The nanobody covered a patch on a gamma carbonic anhydrase family protein from Chloroflexota, made up of one helical face and the strands and loops beside it. The helix offered glutamates and histidines at one end and a run of leucines further along.

The target sequence: MPRIADSTLVSETAYVIGDVEIGENSSVWHGAVIRGDLGEGQIGAGMRIGSGTHIEDNAVVHSATAIGNNVVIGHGAVVEAFKVGDNVLIGNNATLMATSEVGNFCVVAAGAVVLPGMRIPDRSFVVGAPAQIKGEVSAEHIEHMRLTRSLMAALAEEYKKDRSPVQRPE

The starting nanobody: QVQLQESGGGLVQPGGSLRLSCAASGSNFSIYIMGWYRQAPGKQRELVAAISSGGTRAYADSVKGRFTISRDNAKNTVYLQMNSLKPEDTAVYYCTAFNRNTGDPYWGQGTQVTVSS

Predicted structure:
Amino acid sequence: MPRIADSTLVSETAYVIGDVEIGENSSVWHGAVIRGDLGEGQIGAGMRIGSGTHIEDNAVVHSATAIGNNVVIGHGAVVEAFKVGDNVLIGNNATLMATSEVGNFCVVAAGAVVLPGMRIPDRSFVVGAPAQIKGEVSAEHIEHMRLTRSLMAALAEEYKKDRSPVQRPE
Amino acid sequence: QVQLQESGGGLVQPGGSLRLSCAASGSNFSIYIMGWYRQAPGKQRELVAAISSGGTRAYADSVKGRFTISRDNAKNTVYLQMNSLKPEDTAVYYCTAFNRNTGDPYWGQGTQVTVSS
């Protein structure tokens, strides 16, 4: 059922089920759960995840209908938002609750809780539980998001070559 | 907080080599993602190389195979070995450190690298 680009790493301990598409050069890490079972198989309600997007260990992605390109979903984050745009960093253990929306170039800080119905505009820096917009995403934030993605992409390529995180053929 | 100081820049002929160093003062160097950026006159700042706290490395396509980033956590130092230098590598090179939990960057003041005959 899932349609995942050949270039995308999916950990053997990740669970990806249902109507899920994942674009090129993405990664799904250990223990992550991605469920495209929104409603009882509703047509057009599947999960769409873009390219260059990295879903870190133990993250949960459910109920979201679209996650864009160049997104990092941090360790243990819970993403149930209807939409997450492009170039977004979702920090470790953040929660994006159902019906929320996050625009492009946003940072959701570690541990933040975005409540149902909250709409986060492009370039928002969001903190806290419940989440509040504390400012705009700066050029410095954008560079660090790019740093993070570059390192995730490099690590994913290493794993594809070895398939065993404890043994490296290099 | 973390304070970063770059060194090792200078004038070098095309094809030559330089090694940049970035010394960090402050605690917990080992938890930071470290990186090198550069900015040439009239150009936007660009990422050159990055190294994670765990040693994973990433490079811009324009420097891959020629530049090597490394870190020595015991000395609180990150290095950029630059080989086969070209005039297009001429820029001010900046060291940066990033902690994902705080989100704020730390930057050095930069060191000039000039590649010309």

Numbering is sequential along each chain and follows no antibody scheme. All structures and binding effects here were computed, and only experiments could confirm them.

The first design carried R100Y in CDR3, where the binder's arginine formed a salt bridge with target Glu56 and rested against Thr148. The predicted effect was unfavorable for binding, and arginine stayed. Tyrosine hydrogen-bonded to Glu56 and lay against target Leu89, Gly91, Asn92 and Thr148, but the broader contact apparently could not replace a positive charge opposite the carboxylate.

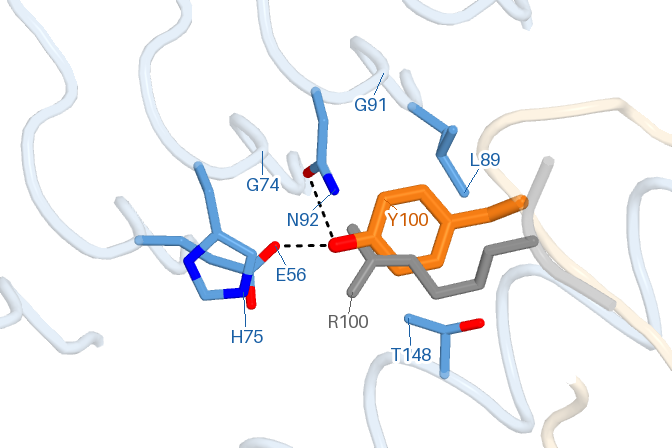
R100Y near target Glu56, Leu89, Asn92 and Thr148, with the old side chain gray, the new one orange and target residues blue. In every panel, a dashed line is a polar contact in that particular model; some don't hold up in repeat predictions, and the text doesn't count them.

A58I changed a CDR2 alanine that sat against target Ser150 and Leu151. According to the prediction, it made the binder far better at holding the target, and this became the best design so far. Isoleucine touched the same two residues, probably filling the space beside the leucine more completely and burying more nonpolar surface. The gain came even though binder Tyr37 lost its hydrogen bond to the backbone of target Glu143, and binder Ala50 its contact with Leu151.

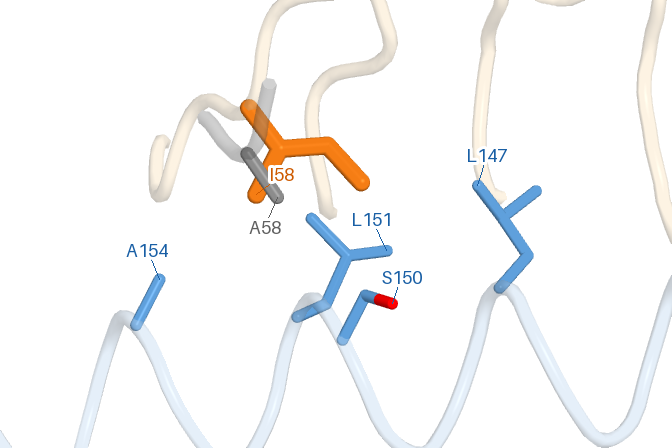
A58I with target Leu147, Ser150, Leu151 and Ala154.

N28G/P105V paired a CDR1 asparagine that had no steady contact with a CDR3 proline that by then leaned on target Glu140. Predicted binding rose, and both mutations were carried forward. Gly28 stayed off the target, Val105 settled against target His144, and binder Ile58 now also reached Leu147. Valine may have fitted the helix better, but the two mutations were never separated, so neither can take the credit.

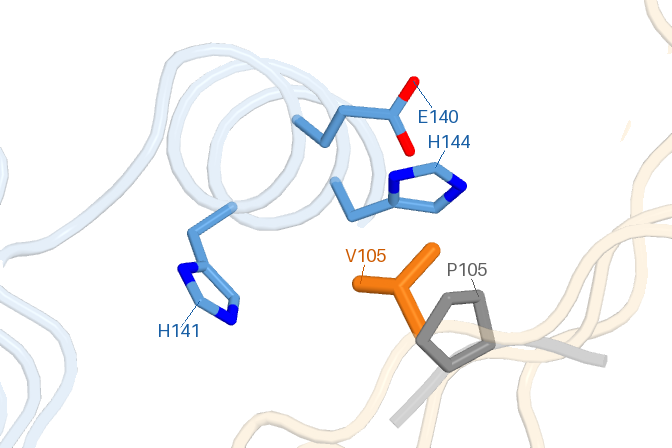
P105V with target Glu140, His141 and His144.

S52T added a methyl group to a CDR2 serine lying against target Leu151. The modelled effect on binding was strongly unfavorable, and serine was retained. Threonine still touched Leu151, but elsewhere binder Ile33 left target Thr148, Phe98 left Leu89, and Arg45 lost its salt bridge to Glu140. A branched side chain in a tight spot may have nudged the whole nanobody out of position.

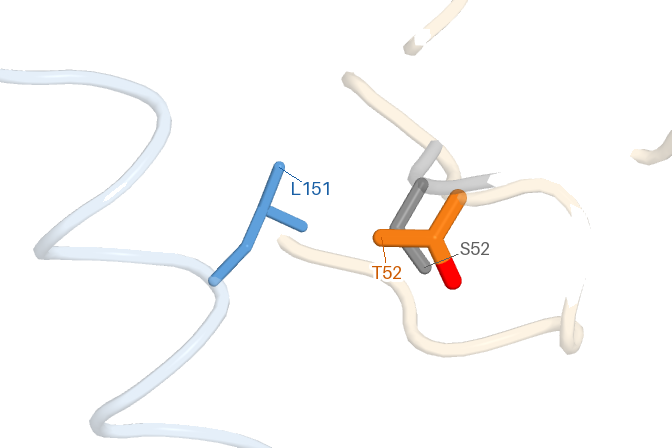
S52T with target Leu151.

V105F enlarged the CDR3 valine resting on target His144. The prediction had the binder no better or worse at holding the target, so valine remained. The ring spread across target Glu140, His141 and His144, suggesting that there was room here but little to earn by filling it.

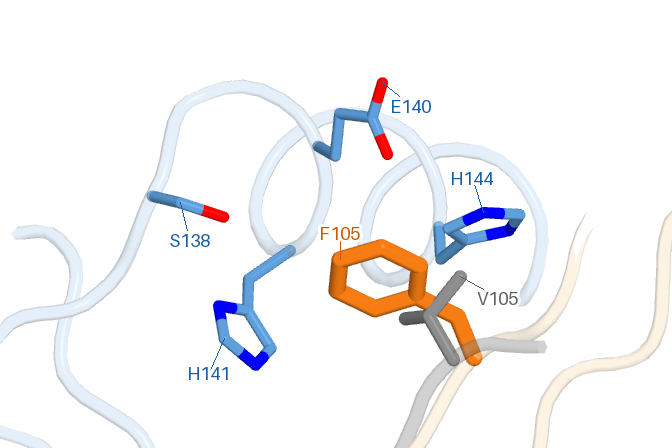
V105F with target Glu140, His141 and His144.

R57M replaced a CDR2 arginine that only grazed target Leu151. Computed binding stayed level, and the mutation was not kept. Methionine brushed target Leu151 and Ala154 just as lightly, so this side chain was probably too peripheral for its charge to matter.

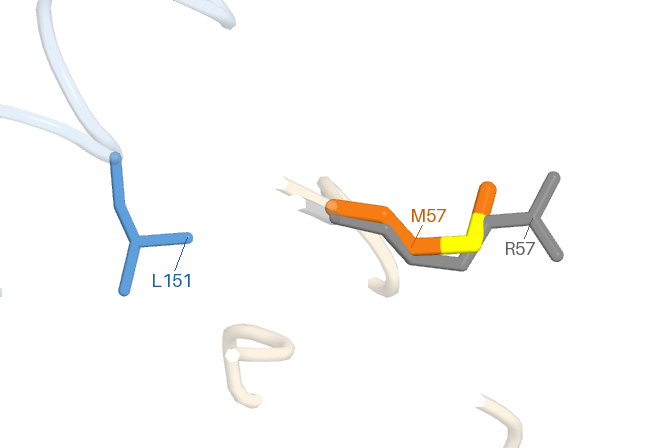
R57M with target Leu151.

N101Y/T102Y altered two CDR3 neighbors. Binder Asn101 hydrogen-bonded to target Asn92 and lay against Ala110, with a further hydrogen bond between their backbones, while Thr102 scarcely reached target Phe125. The pair was predicted to be unfavorable for binding and was dropped. Tyr101 only skimmed Asn92 and Ala110, and Tyr102 skimmed Phe125 and His141 on the target. Losing the asparagine's hydrogen bonds was a plausible cause, although the second tyrosine could also have contributed.

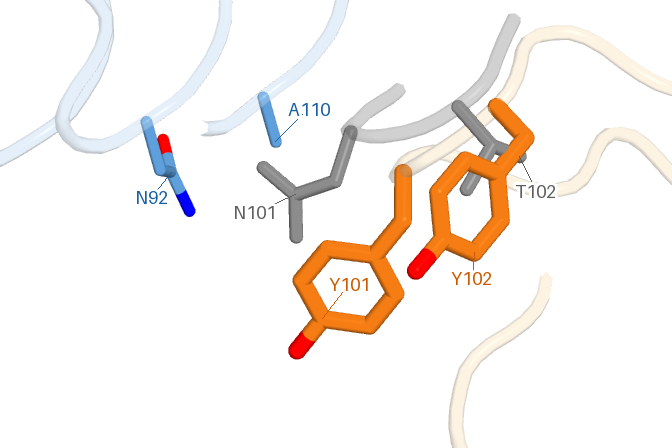
N101Y/T102Y with target Asn92 and Ala110.

T56R changed the CDR2 threonine that nestled against target Ala154 and Leu155. In the model it left the binder much worse at holding the target, and threonine stayed. Arginine kept Leu155 and formed a salt bridge with target Glu158, but it gave up Ala154, while binder Ile58 slipped off Leu147 and Arg45 parted from Glu140. An exposed ion pair competes with water, and this one probably did not repay the loss of a compact fit.

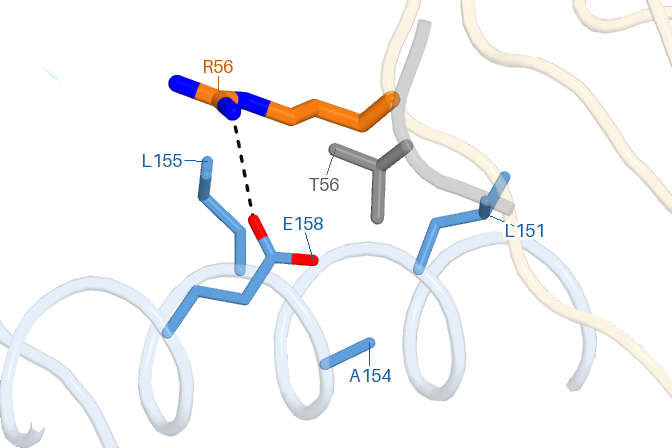
T56R with target Leu151, Ala154, Leu155 and Glu158.

G103Y put a ring on a CDR3 glycine whose backbone hydrogen-bonded to target His141. Expected binding held about level, so the best design so far was unchanged. Tyrosine lay among target Leu89, Val107, Ala109 and Phe125 and hydrogen-bonded to the backbone of Ala110. However, the His141 bond disappeared, as did the contacts of binder Ile33 with Thr148, Arg45 with Glu140 and Ile58 with Leu147. Gains and losses seem to have cancelled.

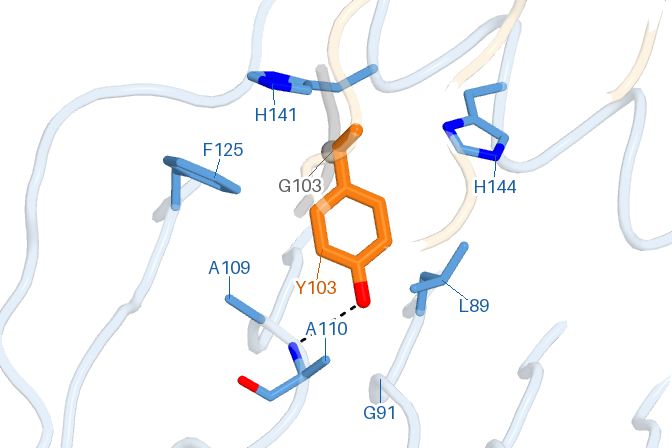
G103Y with target Leu89, Ala109, Ala110, Phe125 and His141.

A50R/I51N changed adjacent CDR2 residues, an alanine seated on target Leu147 and an isoleucine at the fringe of Leu151. The computed effect was strongly unfavorable for binding, and neither was kept. The model could not place this nanobody reliably, so there were no new contacts to interpret. A long, charged arginine might have clashed with the leucines, or asparagine might have unsettled the binder's own core, but the design could not distinguish these possibilities.

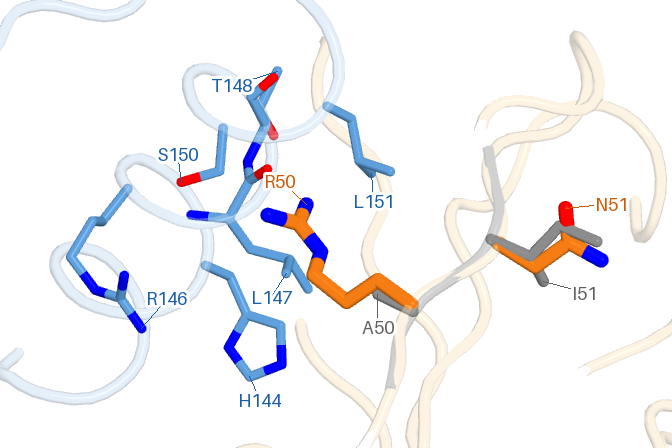
A50R/I51N laid onto the earlier design's pose, with target Leu147, Thr148, Ser150 and Leu151.

G103A returned to the CDR3 glycine and its backbone hydrogen bond with target His141. According to the prediction, the binder now held the target better, and this became the best design so far. Alanine preserved that bond and set its methyl against target Phe125. Unlike tyrosine, it added nonpolar contact without sacrificing the backbone anchor, which likely explained the gain. Binder Arg45 lost its salt bridge to Glu140 here too, suggesting that this pair was dispensable.

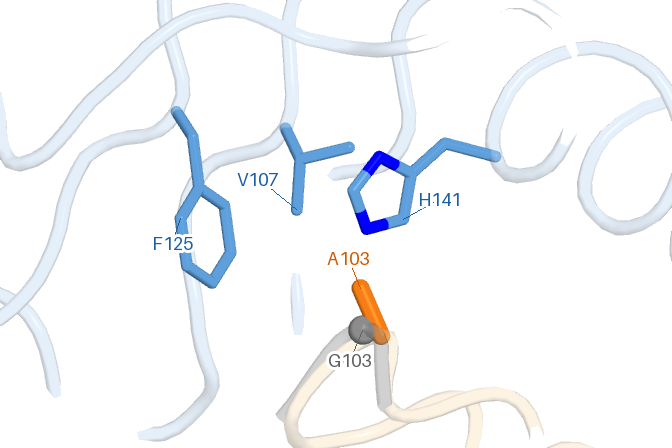
G103A with target Val107, Phe125 and His141.

F98L removed the CDR3 ring that lay against target Leu89 and His144. Predicted binding dropped sharply, and phenylalanine was retained. Leucine touched target His144 and Leu147, while binder Ala103 lost its bond to His141, Ile33 came off Thr148, and Trp107 no longer packed against Glu140. The broad, flat ring may have been seating the surrounding interface in a way leucine could not.

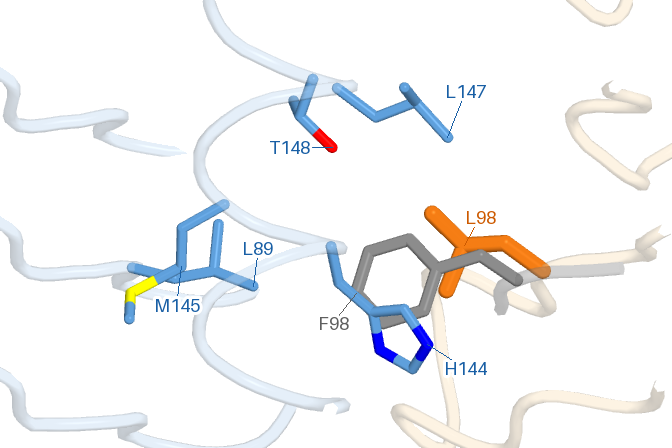
F98L with target Leu89, His144, Leu147 and Thr148.

I51L reshaped the CDR2 isoleucine that made only glancing contact with target Leu151. It was computed to be neutral for binding and was not adopted. Leucine made the same marginal contact, as might be expected of a side chain that in nanobodies usually faces into the fold.

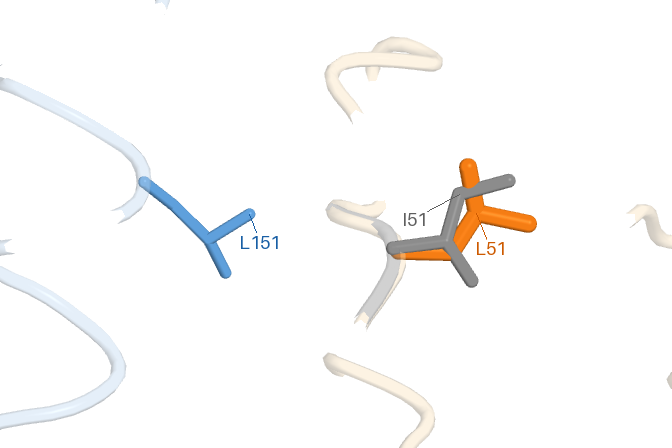
I51L with target Leu151.

I51V shortened that same isoleucine at the edge of target Leu151. The modelled binder was neither better nor worse at holding the target, and isoleucine stayed. Valine also just brushed the leucine. Similar hydrophobic residues thus seemed interchangeable here, which left open whether the polar asparagine had been harmful.

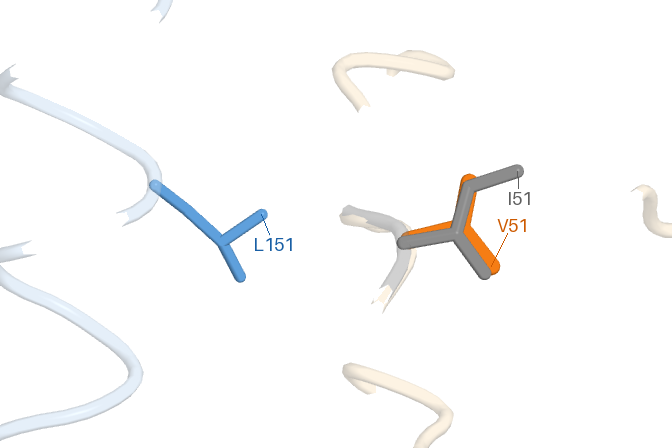
I51V with target Leu151.

F98Y added a hydroxyl to the CDR3 ring contacting target Leu89 and His144. Predicted binding stayed about level, and the mutation was not carried forward. Tyrosine kept His144 but lost Leu89. Since both leucine and tyrosine gave up that contact and only leucine suffered, an aromatic ring against His144 looked like the feature that mattered.

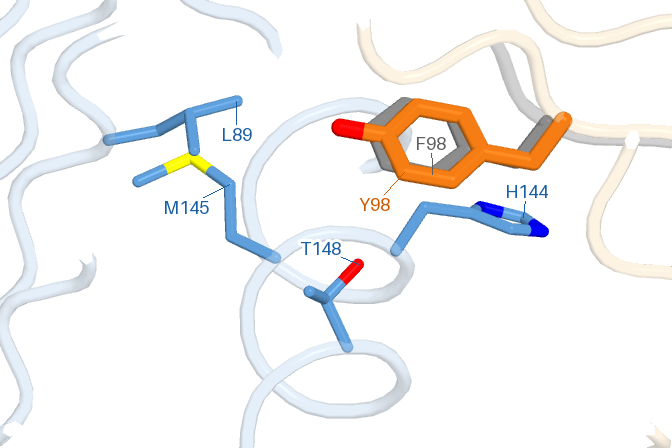
F98Y with target Leu89, His144 and Thr148.

S53P/R100K combined a CDR2 serine lacking any steady contact with the CDR3 arginine that paired with target Glu56 and touched Thr148. The predicted effect was neutral for binding, and neither mutation was kept. Pro53 stayed clear of the target, while Lys100 preserved both of the arginine's contacts and added a hydrogen bond to target Asn92. Set beside the tyrosine result, this suggested that positive charge mattered more than which residue supplied it, though lysine was never tried alone.

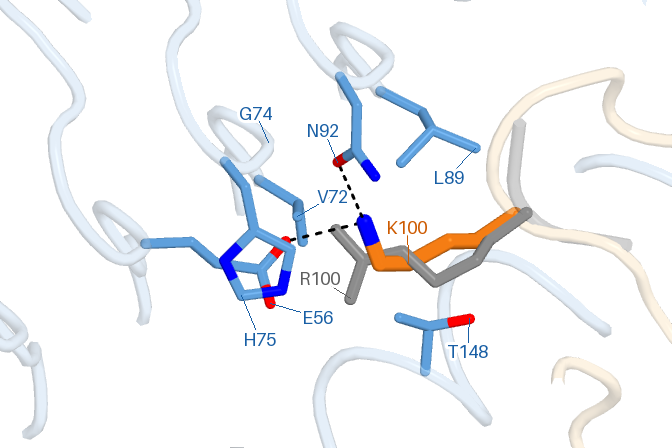
R100K with target Glu56, Asn92 and Thr148.

The best design overall carried N28G/A58I/G103A/P105V. It had a confidently modelled interface and was predicted to bind far better than the starting nanobody.

Its sequence: QVQLQESGGGLVQPGGSLRLSCAASGSGFSIYIMGWYRQAPGKQRELVAAISSGGTRIYADSVKGRFTISRDNAKNTVYLQMNSLKPEDTAVYYCTAFNRNTADVYWGQGTQVTVSS

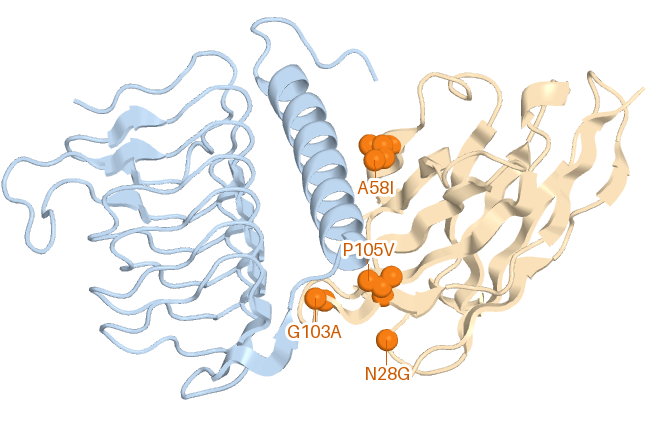
The whole final complex, with the target pale blue, the binder pale orange and the side chains that differ from the start as orange spheres.

Taken together, the predictions favored a close, mostly nonpolar fit along the target's helix from Leu147 through Leu151 to Leu155. On the binder, that meant isoleucine at 58, supported by Ile33 and Leu47, with compact Ala50, Ser52 and Thr56 around it. Toward target Glu140 and His144, they favored an aromatic ring at binder position 98, with valine or phenylalanine at 105 and the unvaried framework residues Tyr37 and Trp107 alongside. Beside the helix, they favored a positive charge at binder position 100 facing target Glu56, retaining Asn101 for its hydrogen bonds to Asn92 and Ala110, and alanine at 103 to touch Phe125 while keeping the backbone bond to His141.

The predictions argued against threonine at binder position 52, arginine at 56, leucine at 98 and tyrosine at 100, as well as the A50R/I51N and N101Y/T102Y pairs. Extra contacts or a new salt bridge were no guarantee of better modelled binding, and the clearest gains came from modest hydrophobic additions that left the rest of the fit largely in place.